The starting design was a 126-residue nanobody (VHH) directed at a CFEM domain-containing protein from the leotiomyceta fungi. All structures here were predicted, and every statement about binding rests on computed assessments of their interfaces rather than on measurement.

Target sequence: MKFSTTMIAIAAAGLASAQLPNVPRCSINCFVSALTSDGCSQLLDFKCHCQKPELVTTITPCVEAACGYNDRVSVSNIVVAQCSSAGHPIDIPPVATKA

Starting design: QVQLQESGGGLVMTGGSLRLSCAVSGRTSDIGSIAWFRQAPGKEREFVSGMNWGDGSTYSADSVKDRFTISRDKTKNTVYLQMNSLKPEDTAVYYCAASPFPLDDNWDRPKLYAYWGQGTQVTVSS

Modelled complex:
Amino acid sequence: MKFSTTMIAIAAAGLASAQLPNVPRCSINCFVSALTSDGCSQLLDFKCHCQKPELVTTITPCVEAACGYNDRVSVSNIVVAQCSSAGHPIDIPPVATKA
Amino acid sequence: QVQLQESGGGLVMTGGSLRLSCAVSGRTSDIGSIAWFRQAPGKEREFVSGMNWGDGSTYSADSVKDRFTISRDKTKNTVYLQMNSLKPEDTAVYYCAASPFPLDDNWDRPKLYAYWGQGTQVTVSS
């Protein structure tokens, strides 16, 4: 059953606009790195960021190294919500559980 | 959107004091941190002092940490910069800026600040 990945695209309107101050502390440098080095001119221009492969490819390994499972799930949910709100929905692979 | 408006600048003698205010309005739930920057003529904008919005932790540049204090009035959504023992080299336009992220070691990067005020002039005379 693969229905859960498609359900992530259902936007909870309003959630995306208020989540960045509440990202897990372990992930802050991951967001800073991804959002400031991808060629987008504005920090909060998620219309730009969400079209860059660097958003996911930078954030994913960074949070895997710095954050625990629950925090990685939170980051994934925030990124999906931000990009859905910006009109450029993305899919992120399921967060790996720890062995 | 977040809007920032600085006030309190002016002319002051060396050794004097000023308190700058930054009135914060709009969607304040989008703020993770607030900082003061300054820019002297012909120089790049430099970080002065900053505060995390949630836990109130602060950090100041070494050049001002003994003389400048950042504080917040939660009831007015206003951030202050108390500047004591002013020197001519403190002459600059002072800017209030806000980041969506709480910060700890990246305070001096202007790219991290999504919202900026228009600035207030501080002039310190001999």
């Amino acid at each position: 059953m693969k229905f859960s990945t498609t359900m992530i695209a259902i936007a909870a309107a309003g959630l995306a606009s208020a989540q960045l101050p509440n990202v897990p502390r372990c992930s802050i440098n991951c967001f800073v790195s991804a959002l400031t080095s991808d060629g987008c001119s504005q920090l909060l221009d998620f219309k730009c960021h969400c079209q860059k492969p660097e958003l996911v490819t930078t954030i994913t390994p960074c949070v895997e190294a710095a954050c625990g499972y629950n925090d990685r799930v939170s980051v994934s949910n925030i990124v999906v919500a931000q990009c859905s709100s910006a009109g450029h929905p993305i899919d992120i692979p399921p967060v790996a559980t720890k062995a | 959107q977040v809007q920032l408006q600085e006030s309190g600048g002016g002319l002051v003698m060396t050794g004097g004091s000023l308190r700058l205010s930054c009135a914060v309005s709009g969607r304040t739930s989008d703020i993770g941190s607030i900082a003061w920057f300054r820019q002297a003529p012909g120089k790049e904008r430099e970080f002065v002092s900053g505060m995390n919005w949630g836990d109130g932790s602060t950090y100041s540049a070494d050049s001002v940490k003994d003389r400048f204090t950042i504080s917040r009035d939660k009831t007015k959504n206003t951030v202050y910069l108390q500047m004591n023992s002013l020197k001519p080299e403190d002459t600059a336009v002072y800017y209030c800026a806000a980041s969506p992220f709480p910060l700890d070691d990246n305070w001096d990067r202007p790219k991290l600040y999504a919202y900026w005020g228009q600035g207030t002039q501080v002039t310190v005379s001999s």

Residues are numbered sequentially along each chain, without an antibody numbering scheme. The binder sat mainly on its CDR3 loop. Its P100, F101 and P102 covered a hydrophobic patch formed by target loop residues L20, V23, L43 and L44, along with I28, F31 and L35. Binder L112 lay against target V32, and A114 and Y115 against target L44. Binder N106 hydrogen-bonded to helical target residue N29, and R109 and K111 to T36. From CDR2, D55 made a salt bridge with target R25.

## Design 1

The substitutions were D to L at position 55, which had paired with target R25, and P to V at position 102, which had rested on target I28. Predicted affinity was much lower, and no reliable pose emerged. Losing the charge pair or the proline's backbone constraint could have been responsible.

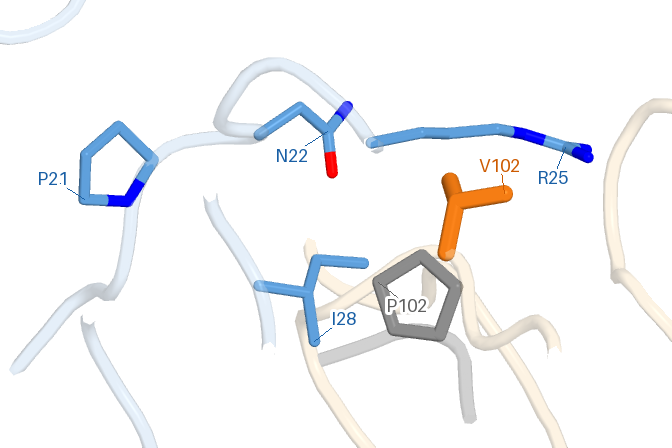
P to V at position 102 is shown near target P21, R25 and I28, with the old side chain gray, the new one orange and target residues blue. These views use one predicted model apiece and draw its polar contacts as dashes; the discussion ignores those that don't recur across predictions.

## Design 2

D to V at position 30 altered a CDR1 residue that grazed target S17, A18 and P21, while F to I at position 101 altered the center of the hydrophobic contact. Predicted affinity fell sharply, leaving the placement uncertain. Isoleucine branches close to the backbone and may have fitted the patch poorly.

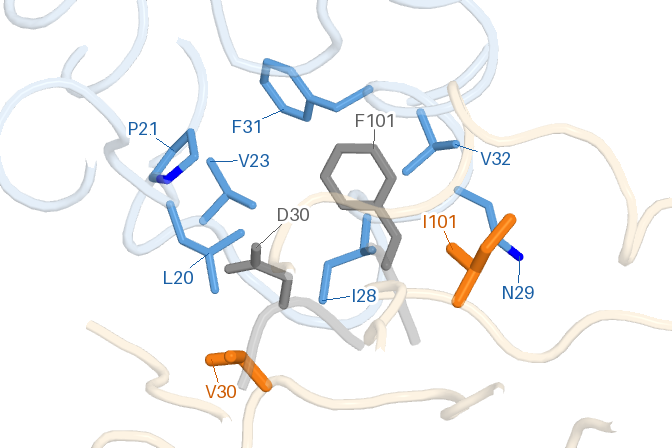
F to I at position 101 and D to V at position 30 are shown with target L20, P21, V23 and F31.

## Design 3

This design combined D to N at position 30, at the fringe, P to Y at position 102, against target I28, and R to T at position 109, bonded to target T36. It had far lower predicted affinity and no dependable pose. Tyrosine may have been too bulky, or threonine too short to reach T36.

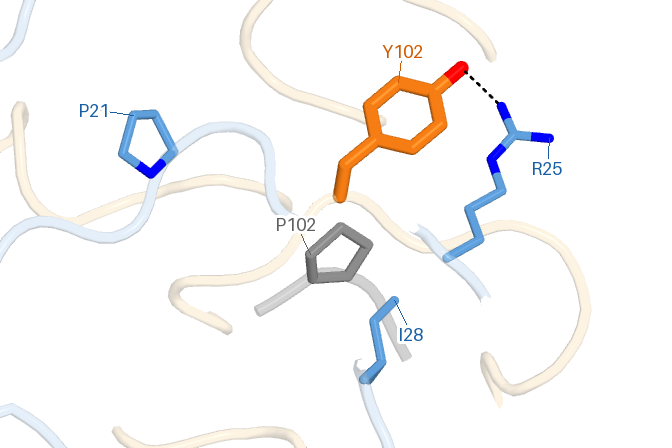
P to Y at position 102 is shown with target P21, R25 and I28.

## Design 4

The substitutions were P to L at position 100, L to G at position 112 and Y to I at position 115. The proline had contacted target L20, L43 and L44, the leucine V32, and the tyrosine L44. Predicted affinity was much lower, with no settled pose. Several hydrophobic supports changed together, and glycine left no side chain to cover V32.

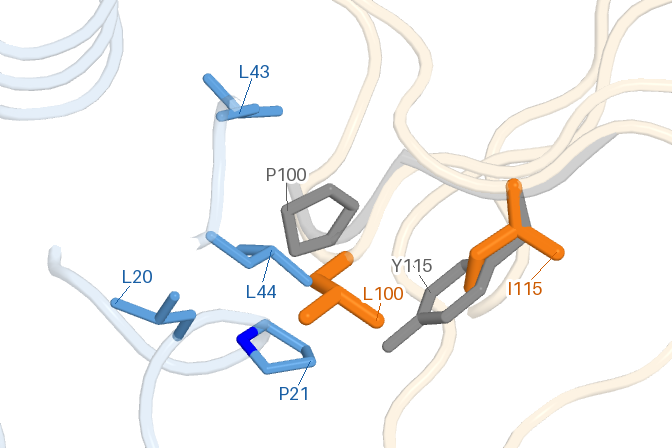
P to L at position 100 and Y to I at position 115 are overlaid on the earlier pose near target L20, L43 and L44.

## Design 5

G to L at position 32, which skimmed target P21, came with F to S at position 101, on the hydrophobic patch, and A to R at position 114, against target L44. A large drop in predicted affinity followed, and the pose became unreliable. Polar serine and charged arginine probably suited these greasy surfaces badly.

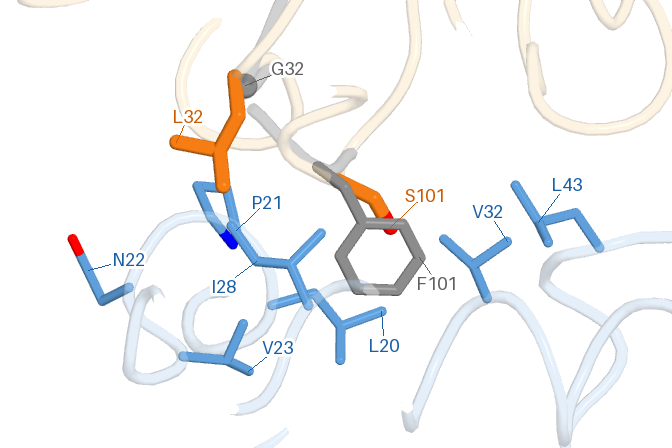
F to S at position 101 and G to L at position 32 are overlaid on the earlier pose near target L20, P21 and V23.

## Design 6

Here P to M at position 102, beside target I28, joined R to L at position 109 and K to A at position 111, both formerly bonded to target T36. Predicted affinity was far lower, and the binder could not be placed with certainty. Neither leucine nor alanine has a side chain that donates hydrogen bonds, which may have loosened that edge.

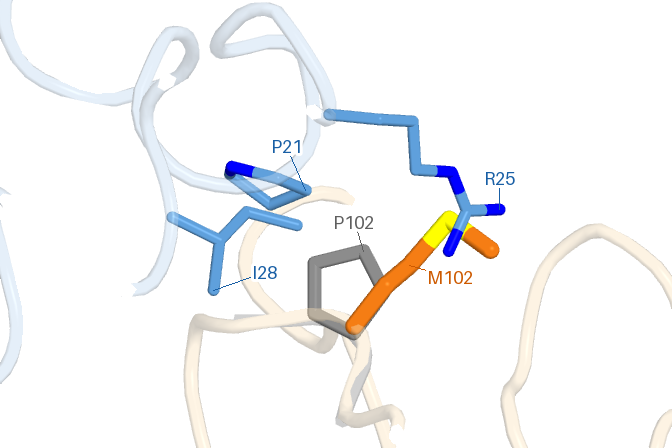
P to M at position 102 is overlaid on the earlier pose near target P21, R25 and I28.

## Design 7

The substitutions were S to L at position 29, P to T at position 102 and N to V at position 106. The serine had brushed target A18 and P21, the proline had met I28, and the asparagine had bonded to N29. Predicted affinity dropped steeply, without a trustworthy pose. Removing the proline again may have disturbed the shape of CDR3.

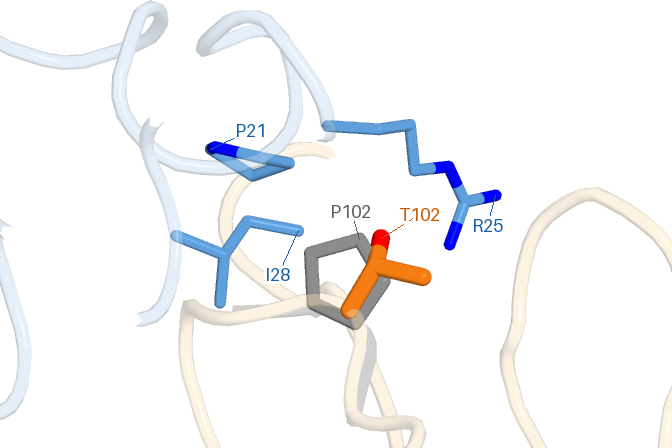
P to T at position 102 is overlaid on the earlier pose near target P21, R25 and I28.

## Design 8

I to T at position 31, just within reach of target P21, accompanied F to W at position 101, on the patch, and L to K at position 112, against target V32. The result was much lower predicted affinity and an unresolved pose. Tryptophan may have crowded the patch, and lysine would have brought charge to a nonpolar contact.

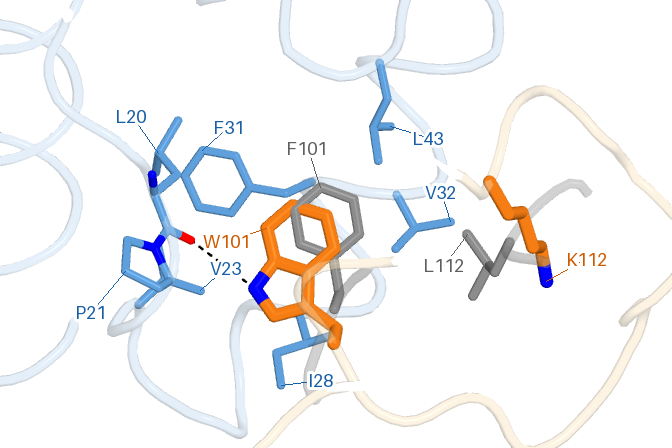
F to W at position 101 and L to K at position 112 are shown with target L20, F31, V32 and L43.

## Design 9

Y to F at position 113 changed a residue that grazed target L43, and Y to V at position 115 one that lay on target L44. Predicted affinity was lower. F113 still grazed L43, but V115 made no consistent contact, probably being too short. Binder F101 gained target I28 but lost V23, P100 lost L20, and the D55 salt bridge disappeared, suggesting a shifted pose.

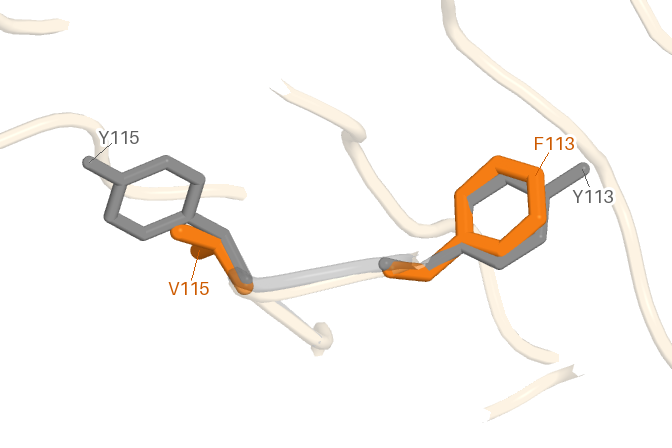
Y to V at position 115 and Y to F at position 113 are shown with the old binder overlaid on the new pose and no target residue near enough to draw.

## Design 10

This design paired G to Y at position 32, near target P21, with P to S at position 100, which had touched target L20, L43 and L44. Predicted affinity was far lower, and no convincing pose formed. Serine may have covered those leucines poorly, or tyrosine may have lacked room.

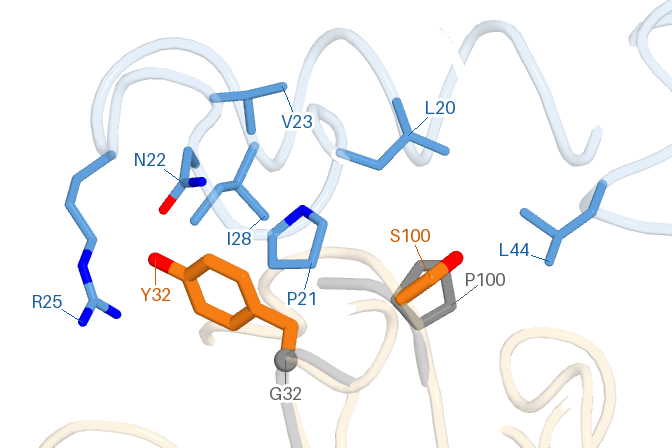
P to S at position 100 and G to Y at position 32 are overlaid on the earlier pose near target L20, P21 and L44.

## Design 11

P to Q at position 100 and P to I at position 102 replaced the prolines facing the target's loop leucines and I28, respectively. Predicted affinity fell a long way, with the placement in doubt. The two rings plausibly held residue 101 in position as well as making their own contacts.

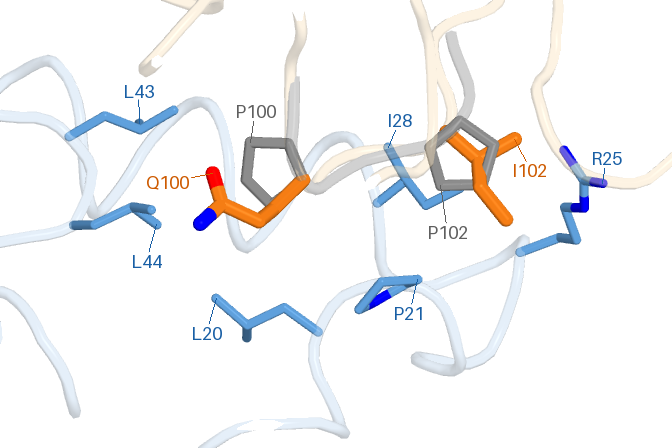
P to Q at position 100 and P to I at position 102 are overlaid on the earlier pose near target L20, I28, L43 and L44.

## Design 12

The substitutions were I to Y at position 31 and G to M at position 32, both at the edge of target P21, and L to Y at position 112, against target V32. Much lower predicted affinity came with no reliable pose. Every side chain grew, so crowding was a possible cause.

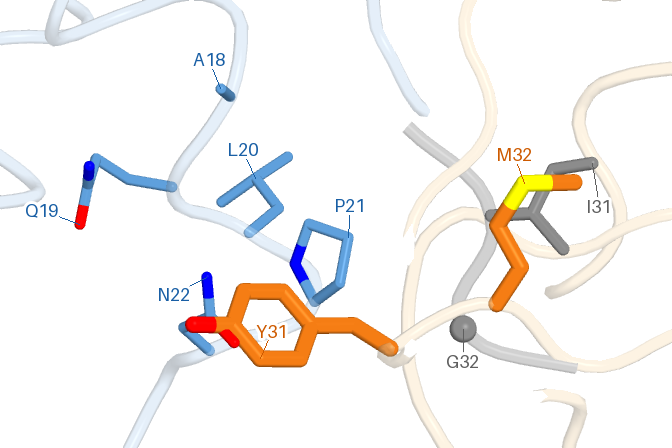
I to Y at position 31 and G to M at position 32 are overlaid on the earlier pose near target A18, L20 and P21.

## Design 13

This design made S to V at position 29, which brushed target A18 and P21, D to R at position 55, paired with target R25, and D to Q at position 105, which grazed target N29. Predicted affinity was higher, and all three were carried forward in the best design so far.

Binder V29 only skimmed P21, while Q105 formed a hydrogen bond with target N29, perhaps through its longer reach. R55 put a positive charge near target R25, which the contacts do not explain as a benefit. The original salt bridge was evidently dispensable in this combination.

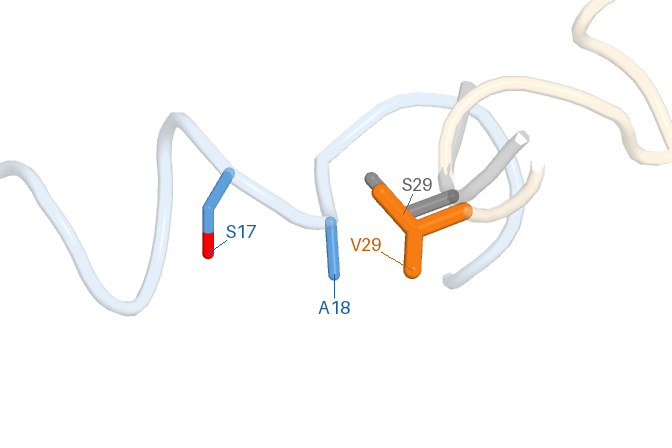
S to V at position 29 is shown with target S17 and A18.

## Design 14

R to A at position 55, near target R25, was combined with F to Y at position 101, on the patch, and L to Y at position 112, against target V32. Against the new best design so far, predicted affinity was far lower and the pose uncertain. Both tyrosines may have pushed hydroxyl groups into nonpolar surroundings.

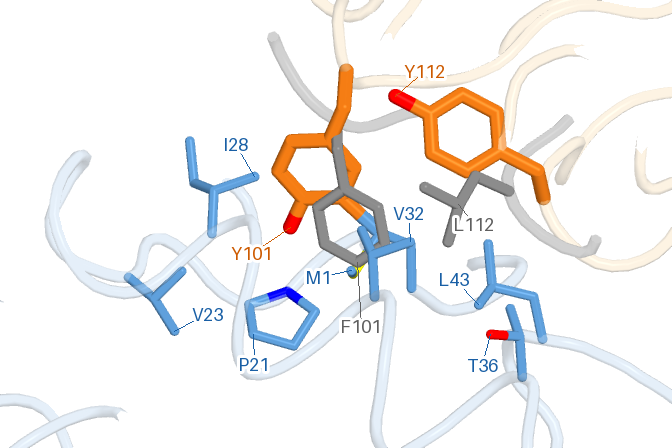
F to Y at position 101 and L to Y at position 112 are shown with target V23, I28, V32 and L43.

## Design 15

P to L at position 102 replaced a residue now resting on target P21 and I28, and L to H at position 112 replaced the partner of target V32. Predicted affinity sank markedly, with no dependable placement. Leucine kept the hydrophobicity but not the proline's constraint, and histidine was probably too polar for V32.

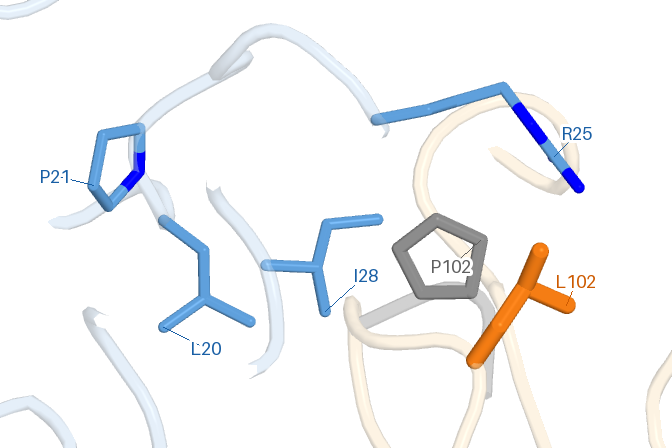
P to L at position 102 is shown with target L20, P21, R25 and I28.

## Design 16

The substitutions were V to S at position 29, near target P21, N to R at position 52, which had no consistent contact, and N to Y at position 106, by then only grazing target N29. This gave lower predicted affinity. Binder S29 still skimmed P21 and Y106 lay against target N29, but R52 approached target R25, and R109 lost its bond to T36. The added repulsion or the lost bond may have outweighed the new packing.

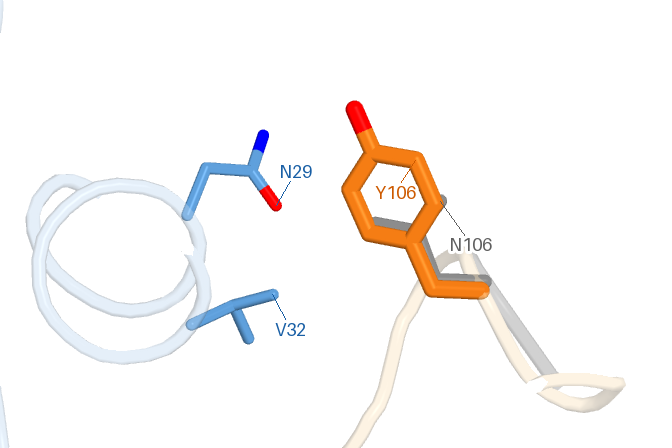
N to Y at position 106 is shown with target N29 and V32.

## Design 17

F to L at position 101 changed the residue touching target L20, V23, F31, L35 and L43, and Y to F at position 115 changed one lying on target L44. Predicted affinity rose, and both substitutions joined the best design so far.

Binder L101 contacted target L20 and V32, while F115 stayed on L44. P102 gained target V23, and R55 now lay against R25. The smaller leucine may have let its neighbors settle closer, though losing the hydroxyl at 115 could also have helped.

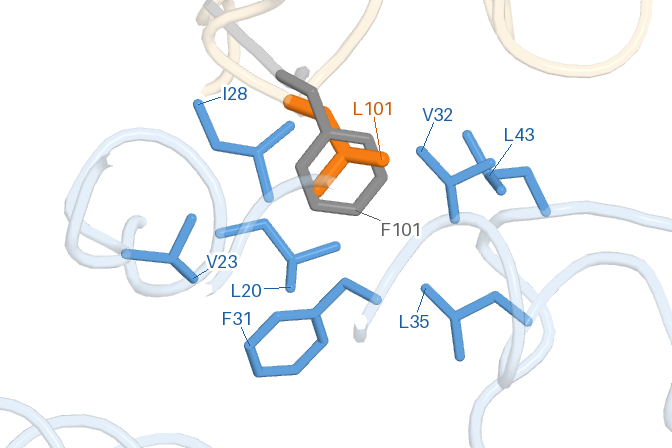
F to L at position 101 is shown with target L20, V23, F31, V32 and L43.

## Design 18

R to Q at position 55, against target R25, came with S to L at position 99, which lightly touched target L43. Relative to design 17, predicted affinity was much lower, and no firm pose remained. Glutamine may have lost the arginine's packing, or leucine may have crowded the base of CDR3.

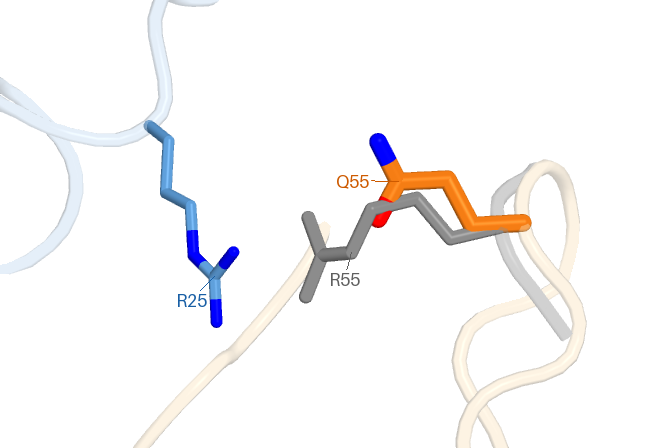
R to Q at position 55 is overlaid on the earlier pose beside target R25.

## Design 19

L to F at position 101 and Q to D at position 105 restored starting residues, alongside K to V at position 111. The leucine had touched target L20 and V32, the glutamine had bonded to N29, and the lysine had packed against T36 and bonded to its backbone. Predicted affinity was far lower.

Binder F101 contacted target L20, I28, F31 and L43, but D105 only grazed N29, and V111 touched T36 without bonding. R109 also lost its bond to T36, and R55 its packing with R25. Weakened polar anchoring along the helix was a likely cause.

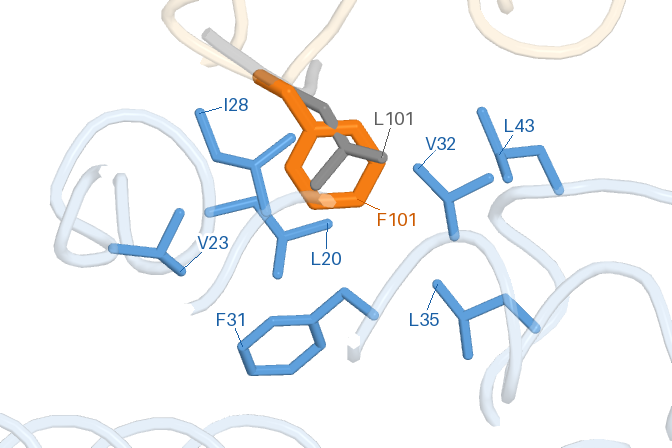
L to F at position 101 is shown with target L20, I28, F31 and L43.

## What the predictions favor

Design 17 was the best overall, with a confidently modelled interface and much higher predicted affinity than the start. It carried the new residues V29, R55, L101, Q105 and F115.

Final design: QVQLQESGGGLVMTGGSLRLSCAVSGRTVDIGSIAWFRQAPGKEREFVSGMNWGRGSTYSADSVKDRFTISRDKTKNTVYLQMNSLKPEDTAVYYCAASPLPLDQNWDRPKLYAFWGQGTQVTVSS

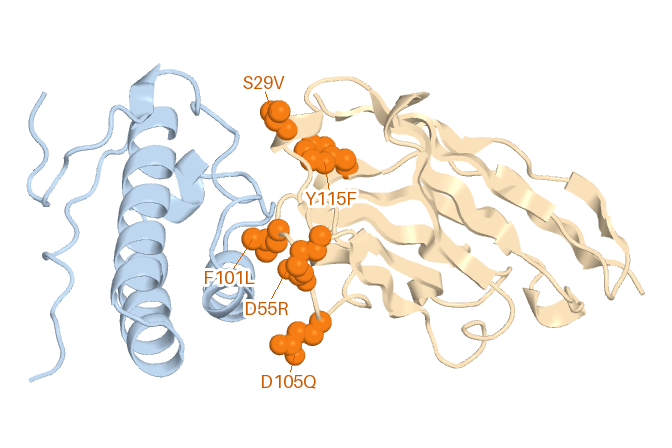
The whole final complex is shown with the target pale blue, the binder pale orange and side chains differing from the start as orange spheres.

No substitution was tested alone, so these preferences are inferences. The predictions favor a hydrophobic CDR3 core, with prolines at binder positions 100 and 102 flanking leucine at 101, over target L20, P21, V23, I28, V32 and the L43–L44 loop. Phenylalanine was workable at 101. They also favor leucine at 112 against target V32, and alanine at 114 and an aromatic ring at 115 against target L44.

Around that core, they favor hydrogen-bonding side chains: binder Q105 and N106 toward target N29, and R109 and K111 toward T36. Target R25 was met in the final model by a salt bridge from binder D104 and by packing from R55, so charge alone was a poor guide at position 55.

The changes to avoid, all seen only in designs with lower predicted affinity, are replacing either proline, putting polar, larger or β-branched residues at 101, replacing L112, enlarging G32, and removing the hydrogen-bond donors facing target T36.